Researcher: The target is a tetratricopeptide repeat protein from Lysinibacillus, possibly a single domain of it: MKNKAIDTMISGLKEPLTDLEKSSAFIYIGQLYVDLKEYNKASEYFHKGLKIVEHQEFYFSPNFSKIIKIFIKNEELEKATYWLENFKRRIPFDKKFSKTR

The starting binder is a nanobody: QVQLQESGGGTVQPGGSLKLSCSAAPEITSRYYALGWFRQAPGQEREFVAGISLNDGSTYYADSVKGRFTISRDNAMNAVYLQMNSVKAEDTAVYYCAAAGDIFLIRRRSFLDYWGQGTQVTVSS

Computed backbone of the complex, before any changes:
């Protein structure tokens, strides 16, 4: 099920997507890799997804705290710090970013 | 295990109304932040109908149903509804509930891997 879902998502990435759609797809693929306990691949997809929209406005998602936990679990503390600081700078836009840990 | 369950399908006259329901297992609503409806007429691919964000309640509609269909949710019931008004023969299809990571993905069939079993809506004169 999870491998079929990943194949489906990768096939969907071949469509013309907006940056927000592509970012969301990468983050979803990362979550599928977390379910498979493939944390290096999960971290890679999370980071790529966030980089696509790094300088764009986007609303808070409960997924962001989960993503930070995966960076920490994967011992990527620089990556965790980088994205926590990015999220903190977005608090004036969306106060929910203050919930990210 | 049934993670999404549609109900409410049936036969309705042109111009009539029908309300579809989709109940979602707690696992779905704890992981996926958008729910939506697709439909499939015979010989066609599933097409997006409507979606709703579980984060902020924002909604999206296919152009063919705007002004006639309304998607809504019940926070307490883990349920999403599709109110179909002013139905047309072209609305005849199997209607599927689907879950996506967020509202941006719900419109893209290619990113959906959790679907209900479908409920038939038939518009007949």
């Amino acid at each position: 099920m999870k491998n079929k879902a990943i194949d489906t998502m990768i096939s969907g990435l071949k469509e013309p997507l907006t940056d927000l759609e592509k970012s969301s797809a990468f983050i979803y693929i990362g979550q599928l890799y977390v379910d498979l306990k493939e944390y290096n691949k999960a971290s890679e997809y999370f980071h790529k997804g966030l980089k696509i929209v790094e300088h764009q406005e986007f609303y808070f998602s409960p997924n962001f705290s989960k993503i930070i936990k995966i960076f920490i679990k994967n011992e990527e503390l620089e990556k965790a710090t980088y994205w926590l600081e990015n999220f903190k700078r977005r608090i004036p836009f969306d106060k929910k970013f203050s919930k990210t840990r | 295990q049934v993670q999404l369950q549609e109900s409410g399908g049936g036969t309705v006259q042109p111009g009539g109304s029908l309300k579809l329901s989709c109940s979602a297992a707690p696992e779905i609503t704890s992981r996926y932040y958008a729910l939506g409806w697709f439909r499939q007429a015979p010989g066609q691919e599933r097409e997006f109908v409507a979606g709703i964000s579980l984060n902020d309640g924002s909604t999206y509609y296919a152009d063919s149903v705007k002004g006639r269909f309304t998607i809504s949710r019940d926070n307490a019931m883990n349920a999403v509804y599709l109110q179909m008004n002013s139905v047309k023969a072209e609305d005849t299809a199997v209607y599927y509930c689907a879950a996506a990571g967020d509202i941006f993905l719900i419109r893209r069939r290619s990113f959906l891997d959790y679907w209900g079993q479908g409920t038939q809506v038939t518009v007949s004169s």

Where do they meet?

Modeller: Mostly on the target's helices. With each chain numbered sequentially, the binder's CDR3 covers a largely nonpolar patch around the target's Met9, Gly12, Leu13, Leu17 and Ala25, with Glu15 and Glu21 alongside. CDR1 reaches the target's Tyr28, Asp35 and Asn63, and CDR2 its loop residue Pro62. The structures and binding outcomes here are all computed, with no measured affinities behind them.

Researcher: Each change is in the binder, made on the current lead and compared with it. What does Phe111 to Pro do?

Modeller: Predicted affinity is lower. In CDR3, Phe111 lies against the target's Met9, Gly12, Leu13, Leu17 and Ala25. The mutant cannot be placed reliably, but proline probably covers less of that patch and may bend the loop.

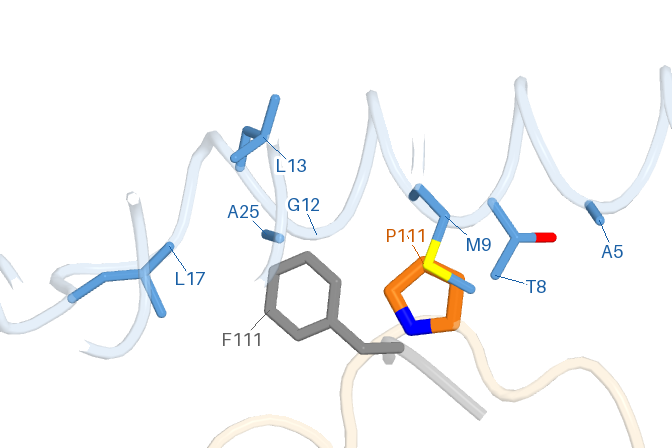
Phe111 to Pro, overlaid on the earlier pose near the target's Met9, Leu13 and Ala25, with the old side chain gray, the new one orange and target residues blue. Only one of the repeated predictions is pictured each time, with dashes for its possible hydrogen bonds; some don't hold up in repeat predictions, and the text doesn't count them.

Researcher: And Tyr32 to Lys, in CDR1?

Modeller: Predicted affinity is about the same. Tyr32 rests against the target's Tyr28 and hydrogen-bonds to it. Lysine's position is uncertain, so the contacts don't explain why losing the ring is tolerated. Tyr32 stays.

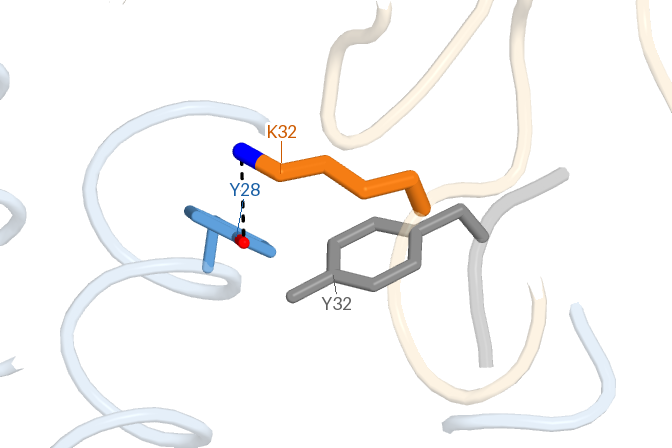
Tyr32 to Lys beside the target's Tyr28.

Researcher: What about Arg31 to Asn, Leu105 to Asn and Arg108 to His together?

Modeller: The modelled interaction gets weaker. Arg31 forms a salt bridge with the target's Asp35, though it sits near the like-charged Lys2. Leu105 meets the target's Ser24 and Ala25, while Arg108 pairs with Glu15 and Glu21 and hydrogen-bonds to the Pro16 backbone. Losing charge pairs or nonpolar packing could each hurt, but there is no dependable pose, and the changes cannot be separated.

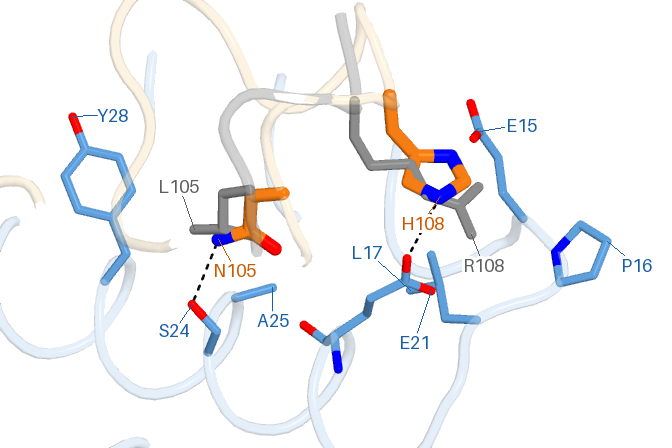
Arg108 to His and Leu105 to Asn near the target's Glu15, Glu21, Ser24 and Ala25.

Researcher: How does Asn55 to Val fare in CDR2?

Modeller: Predicted affinity is much higher, and this mutant becomes the current lead. Both side chains lie against the target's Pro62, and the binder's Ser30 gains a backbone hydrogen bond with the target's Lys66. Valine may suit the nonpolar proline ring in this setting, but such modest differences hardly explain so large a gain.

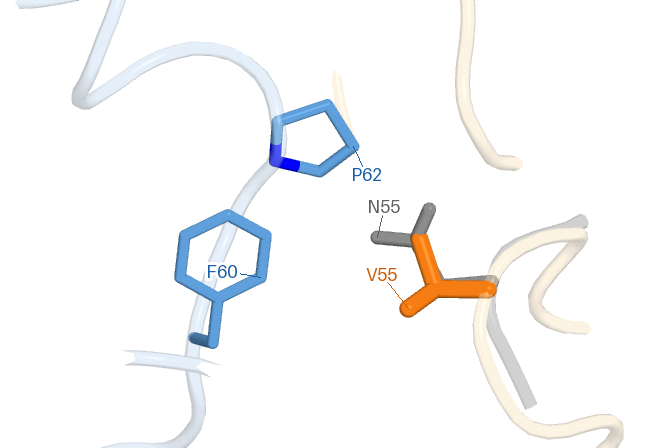
Asn55 to Val beside the target's Phe60 and Pro62.

Researcher: With Val55 in place, what of Asp102 to Tyr, Leu105 to Phe and Ser110 to Arg?

Modeller: They make the modelled interaction far weaker. In the current lead, Asp102 hydrogen-bonds to the target's Ser24, Leu105 sits against Ser24 and Ala25, and Ser110 hydrogen-bonds to Glu15. All the replacements are larger, so crowding of CDR3 is plausible, though no trustworthy pose emerges to show it.

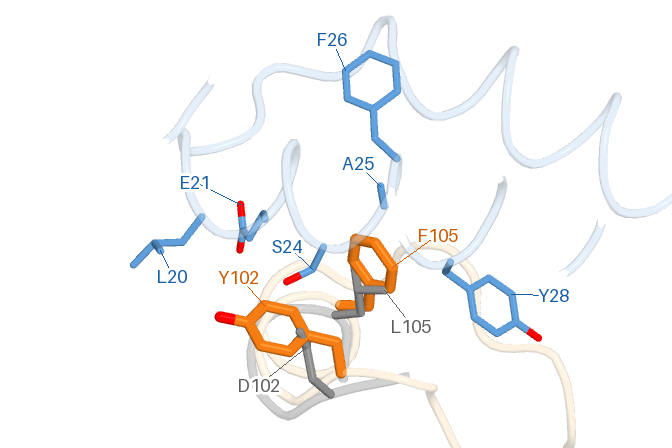
Asp102 to Tyr and Leu105 to Phe, overlaid on the earlier pose near the target's Glu21, Ser24 and Ala25.

Researcher: What happens with Gly101 to Trp, also in CDR3?

Modeller: The modelled interaction gets stronger. Glycine only grazes the target's Tyr28, whereas tryptophan spreads across Ile27, Tyr28, Gln31 and Asn63. The binder's Leu105 also reaches the target's Glu21, while its Ser30 and Tyr33 lose their hydrogen bonds to Lys66. The broad ring seems to fill unused space, outweighing those losses. Trp101 joins Val55 in the current lead.

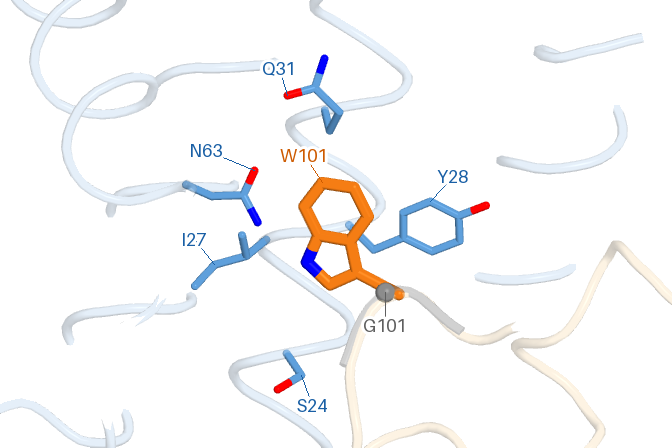
Gly101 to Trp among the target's Ile27, Tyr28, Gln31 and Asn63.

Researcher: Does Asp56 to Gln matter?

Modeller: It leaves predicted affinity essentially unchanged. This CDR2 aspartate brushes the target's Lys96, and glutamine rests on Tyr59 instead. That looks like an even trade at the edge of the site, and Asp56 stays.

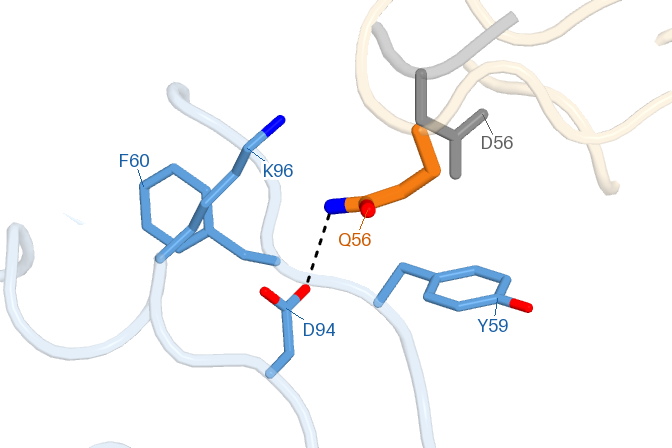
Asp56 to Gln near the target's Tyr59 and Lys96.

Researcher: Suppose Val55 to Ser, Ile106 to Leu and Phe111 to Ile come together.

Modeller: Predicted affinity is much lower. Ser55 only skims the target's Pro62 and Lys96, and neither residue at 106 makes lasting contact. Ile111 keeps the target's Met9 and Gly12 but misses Leu13, Leu17 and Ala25. Elsewhere, the binder's Leu105 and Arg107 let go of the target's Glu21, while Tyr33 bonds to Lys66 and Arg108 to Glu15. Poorer coverage of the nonpolar patch is a likely contributor, though this mutant doesn't isolate it.

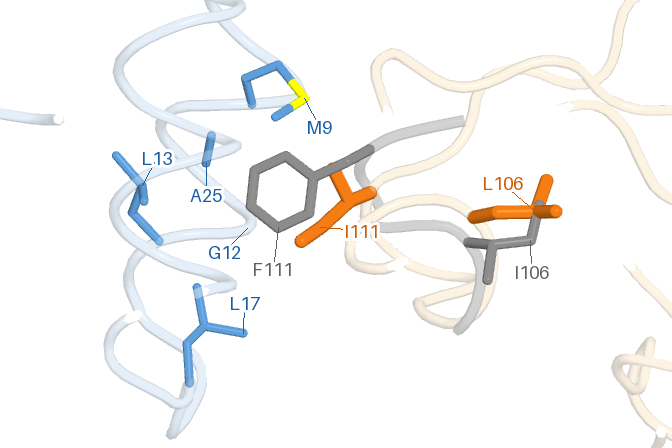
Phe111 to Ile and Ile106 to Leu, with the target's Met9, Gly12, Leu13, Leu17 and Ala25.

Researcher: And Val55 to Ser alone?

Modeller: The modelled interaction holds steady. Serine gives up the target's Pro62 and just grazes Lys96, while the binder's Asp113 gains contact with the target's Met9. The preceding loss therefore probably comes from the CDR3 changes or from the combination. Valine stays, but it appears dispensable in this background.

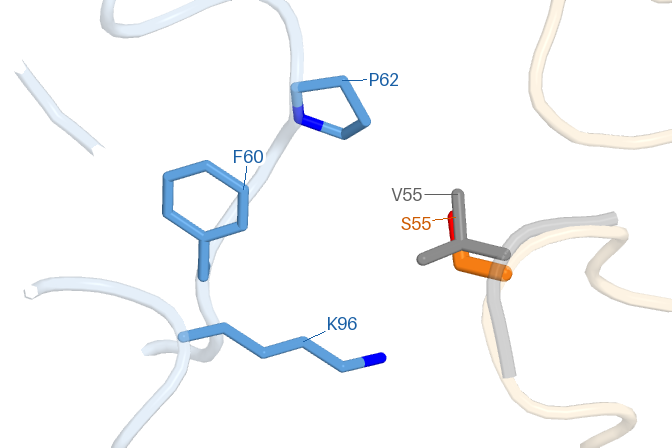
Val55 to Ser near the target's Phe60, Pro62 and Lys96.

Researcher: What does Tyr33 to Ile do in CDR1?

Modeller: Predicted affinity hardly moves. Tyr33 lies against the target's Pro62 and Asn63 and hydrogen-bonds to the latter. Isoleucine makes no lasting contact, although the binder's Leu105 picks up the target's Tyr28. Either that compensates or the tyrosine contributes little. The current lead stands.

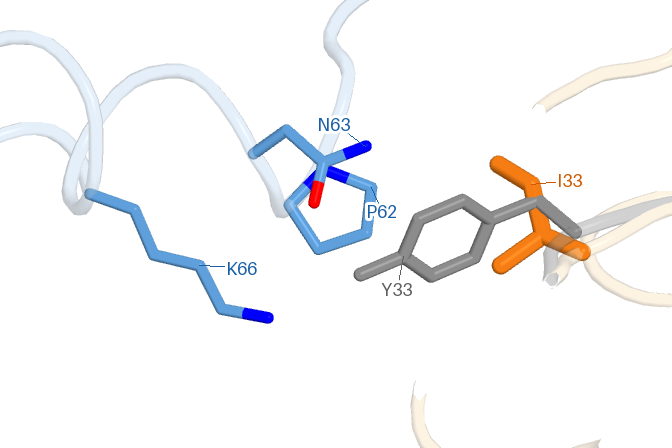
Tyr33 to Ile near the target's Pro62, Asn63 and Lys66.

Researcher: How about Arg31 to Tyr?

Modeller: There is no clear shift in predicted affinity. The salt bridge to the target's Asp35 gives way to a hydrogen bond, with the ring against Gln31 and Asp35, and the binder's Leu105 again reaches the target's Tyr28. A neutral hydrogen-bond donor apparently serves as well as a charge here. Arg31 is kept.

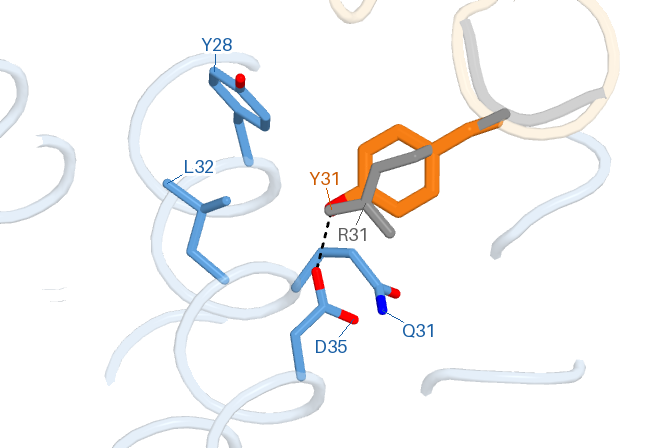
Arg31 to Tyr beside the target's Gln31 and Asp35.

Researcher: And Phe104 to Leu, in CDR3?

Modeller: The modelled interaction is about as strong as before. Phenylalanine contacts the target's Leu20 and Glu21, and leucine contacts Leu20 and Ser24. The binder's Arg108 loses its hydrogen bond to the target's Pro16 backbone. Nonpolar contact with Leu20 may be enough, with or without a ring. Phe104 remains.

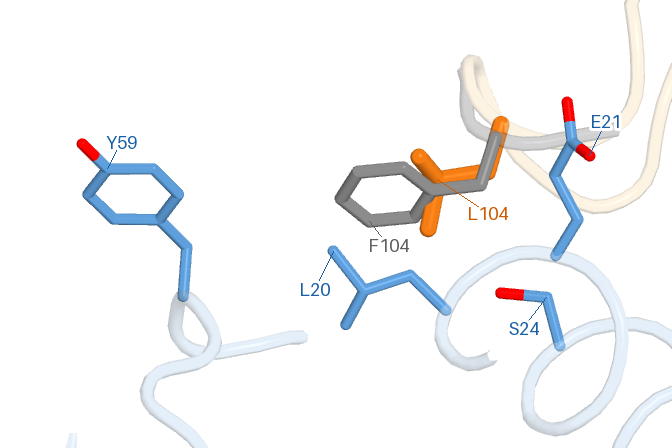
Phe104 to Leu near the target's Leu20, Glu21 and Ser24.

Researcher: What comes of Arg107 to His, Ser110 to Thr and Phe111 to Tyr?

Modeller: Predicted affinity is higher, and all three enter the current lead. His107 replaces a salt bridge to the target's Glu21 with a hydrogen bond and packing, while the binder's Arg108 stops packing there. Thr110 rests on the target's Thr8, giving up serine's hydrogen bond to Glu15. Tyr111 keeps its ring against the target's Met9, Gly12 and Ala25, packs less around Leu13 and Leu17, and hydrogen-bonds to the backbone of Met9 and Leu13. Anchoring the ring through a hydroxyl is a plausible benefit, but the credit belongs to the set.

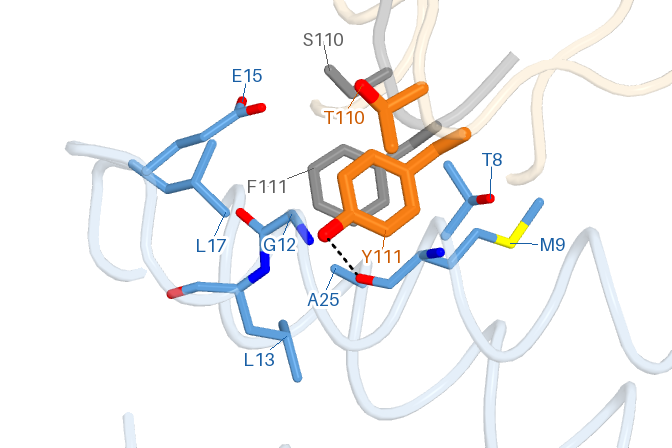
Phe111 to Tyr and Ser110 to Thr near the target's Thr8, Met9, Leu13 and Glu15.

Researcher: On that background, what does Tyr33 to Leu do?

Modeller: Predicted affinity stays level. Leucine keeps the target's Pro62 but loses Asn63. As with isoleucine, the aromatic ring seems optional here, but replacing it brings no advantage, so Tyr33 stays.

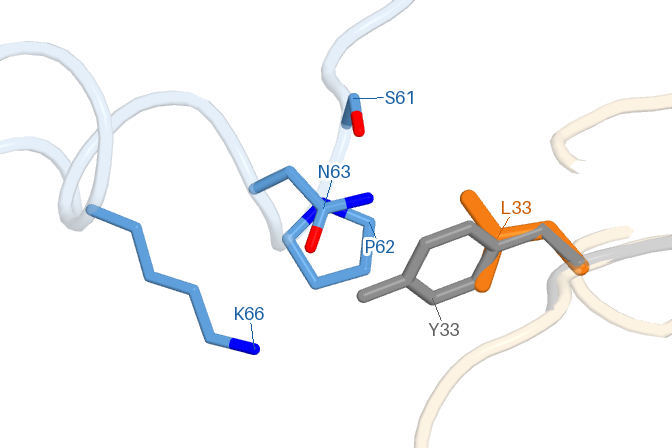
Tyr33 to Leu beside the target's Pro62 and Asn63.

Researcher: What if the starting residue returns, with Val55 to Asn?

Modeller: The modelled interaction is much the same. Valine now only brushes the target's Phe60 and Pro62, and asparagine is similarly loose, also grazing Ser61. Valine is retained, but its earlier advantage seems to depend on the surrounding design, perhaps because later changes alter how the binder sits.

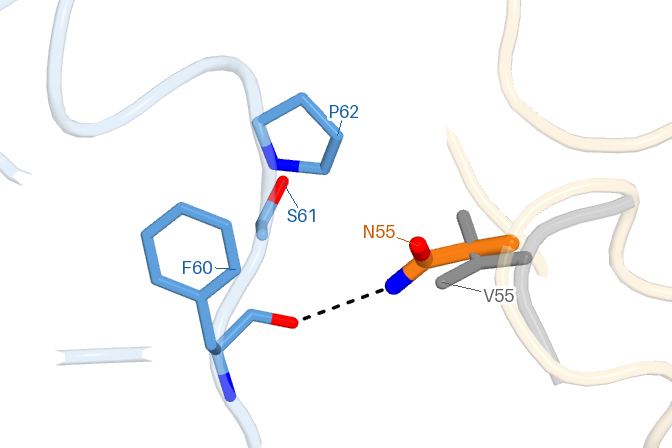
Val55 to Asn near the target's Phe60, Ser61 and Pro62.

Researcher: How do Arg31 to Phe, Phe104 to Asn and Tyr111 to Val fare together?

Modeller: The modelled interaction gets weaker. Phe31 trades the salt bridge with the target's Asp35 for packing on Tyr28, Gln31 and Leu32. Asn104 keeps Leu20 and hydrogen-bonds to Ser24. Val111 retains the target's Met9 and Gly12 but loses Ala25 and the backbone hydrogen bonds. Neighbours shift too: the binder's Leu105 leaves Ala25, Trp101 gains Ser24, Thr110 turns from Thr8 to Glu15, and Asp113 from Tyr28 to Thr8. The result fits a need for a ring at 111, although the other changes may contribute.

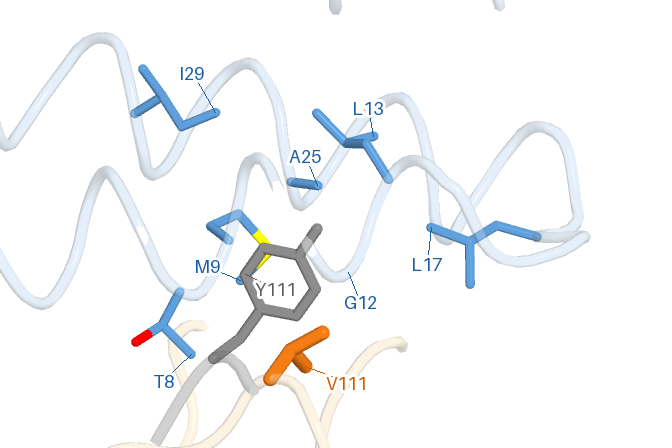
Tyr111 to Val among the target's Met9, Gly12, Leu13 and Ala25.

Researcher: What about Asp113 to Ser, near the end of CDR3?

Modeller: It makes little difference to predicted affinity. Aspartate hydrogen-bonds to the target's Tyr28, while serine only skims Met9 and Tyr28. That bond seems to add little, perhaps because water can stand in for it. The current lead keeps Asp113.

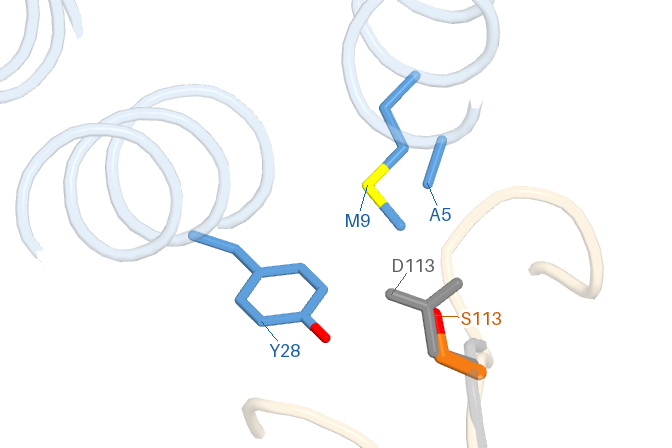
Asp113 to Ser near the target's Met9 and Tyr28.

Researcher: And Tyr33 to Met with Trp101 to Phe and Thr110 to Trp?

Modeller: Predicted affinity is far lower. Met33 keeps the target's Pro62 but not Asn63, and Phe101 meets the same residues as tryptophan, with a smaller ring. Trp110 leaves the target's Thr8 for Met9, Gly12, Glu15 and Leu17, hydrogen-bonding to Glu15. The contacts don't explain so large a drop. Since position 33 tolerates other changes, thinner packing at 101 or excess bulk at 110 seems more likely.

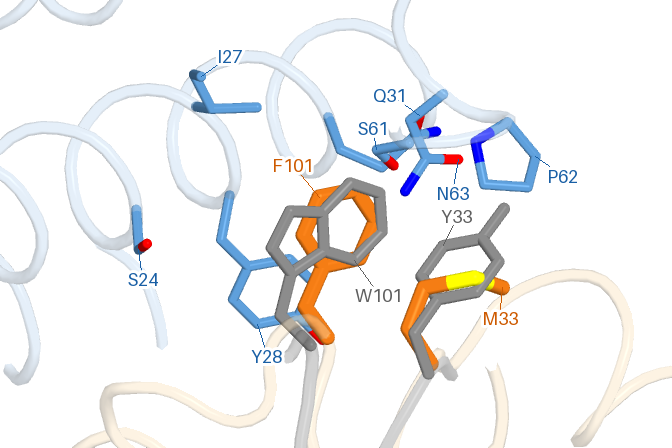
Trp101 to Phe and Tyr33 to Met near the target's Ile27, Tyr28, Pro62 and Asn63.

Researcher: What does Leu105 to Phe do by itself?

Modeller: The modelled interaction gets much weaker. Leucine fits against the target's Glu21, Ser24 and Ala25, whereas phenylalanine keeps only Ala25 of these and reaches toward Met9. The binder's Phe104 loses the target's Glu21, Thr110 loses Thr8, and Tyr111 loses its hydrogen bond to the Met9 backbone. The ring seems too big for the space and unsettles its neighbours, which may also help explain the earlier combination containing it.

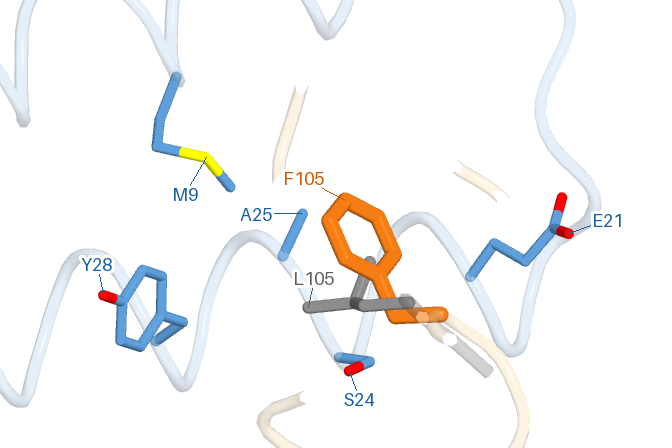
Leu105 to Phe among the target's Met9, Glu21, Ser24 and Ala25.

Researcher: Which design comes out best overall?

Modeller: The one carrying Asn55 to Val, Gly101 to Trp, Arg107 to His, Ser110 to Thr and Phe111 to Tyr. Its predicted affinity is far higher than the starting binder's, and its interface is modelled with confidence.

Its sequence is: QVQLQESGGGTVQPGGSLKLSCSAAPEITSRYYALGWFRQAPGQEREFVAGISLVDGSTYYADSVKGRFTISRDNAMNAVYLQMNSVKAEDTAVYYCAAAWDIFLIHRRTYLDYWGQGTQVTVSS

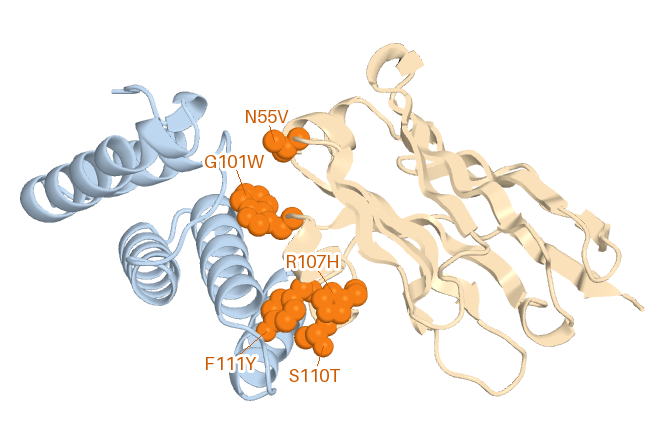
The whole final complex, with the target pale blue, the binder pale orange and the side chains that differ from the start as orange spheres.

Researcher: So what does this target want from a binder?

Modeller: The predictions favor a CDR3 that fits closely against the helices. That means tryptophan at 101 over the target's Ile27, Tyr28, Gln31 and Asn63, leucine at 105 against Ser24 and Ala25, and an aromatic ring at 111 over Met9 and Gly12. Tyrosine there adds backbone hydrogen bonds and is favored together with His107 and Thr110. The best design also keeps Arg108 paired with the target's Glu21, Asp102 bonded to Ser24 and a nonpolar residue at 104 against Leu20, though the need for these is less firmly established.

The binder's positions 31, 32, 33, 56 and 113 tolerate the single changes tried, and valine at 55 helps in the starting background but is replaceable later. The predictions argue most directly against phenylalanine at 105 and proline at 111. On the evidence of combined changes only, they also discourage smaller aliphatic residues at 111, bulky ones at 110 and removing the binder's arginines along with its nonpolar packing.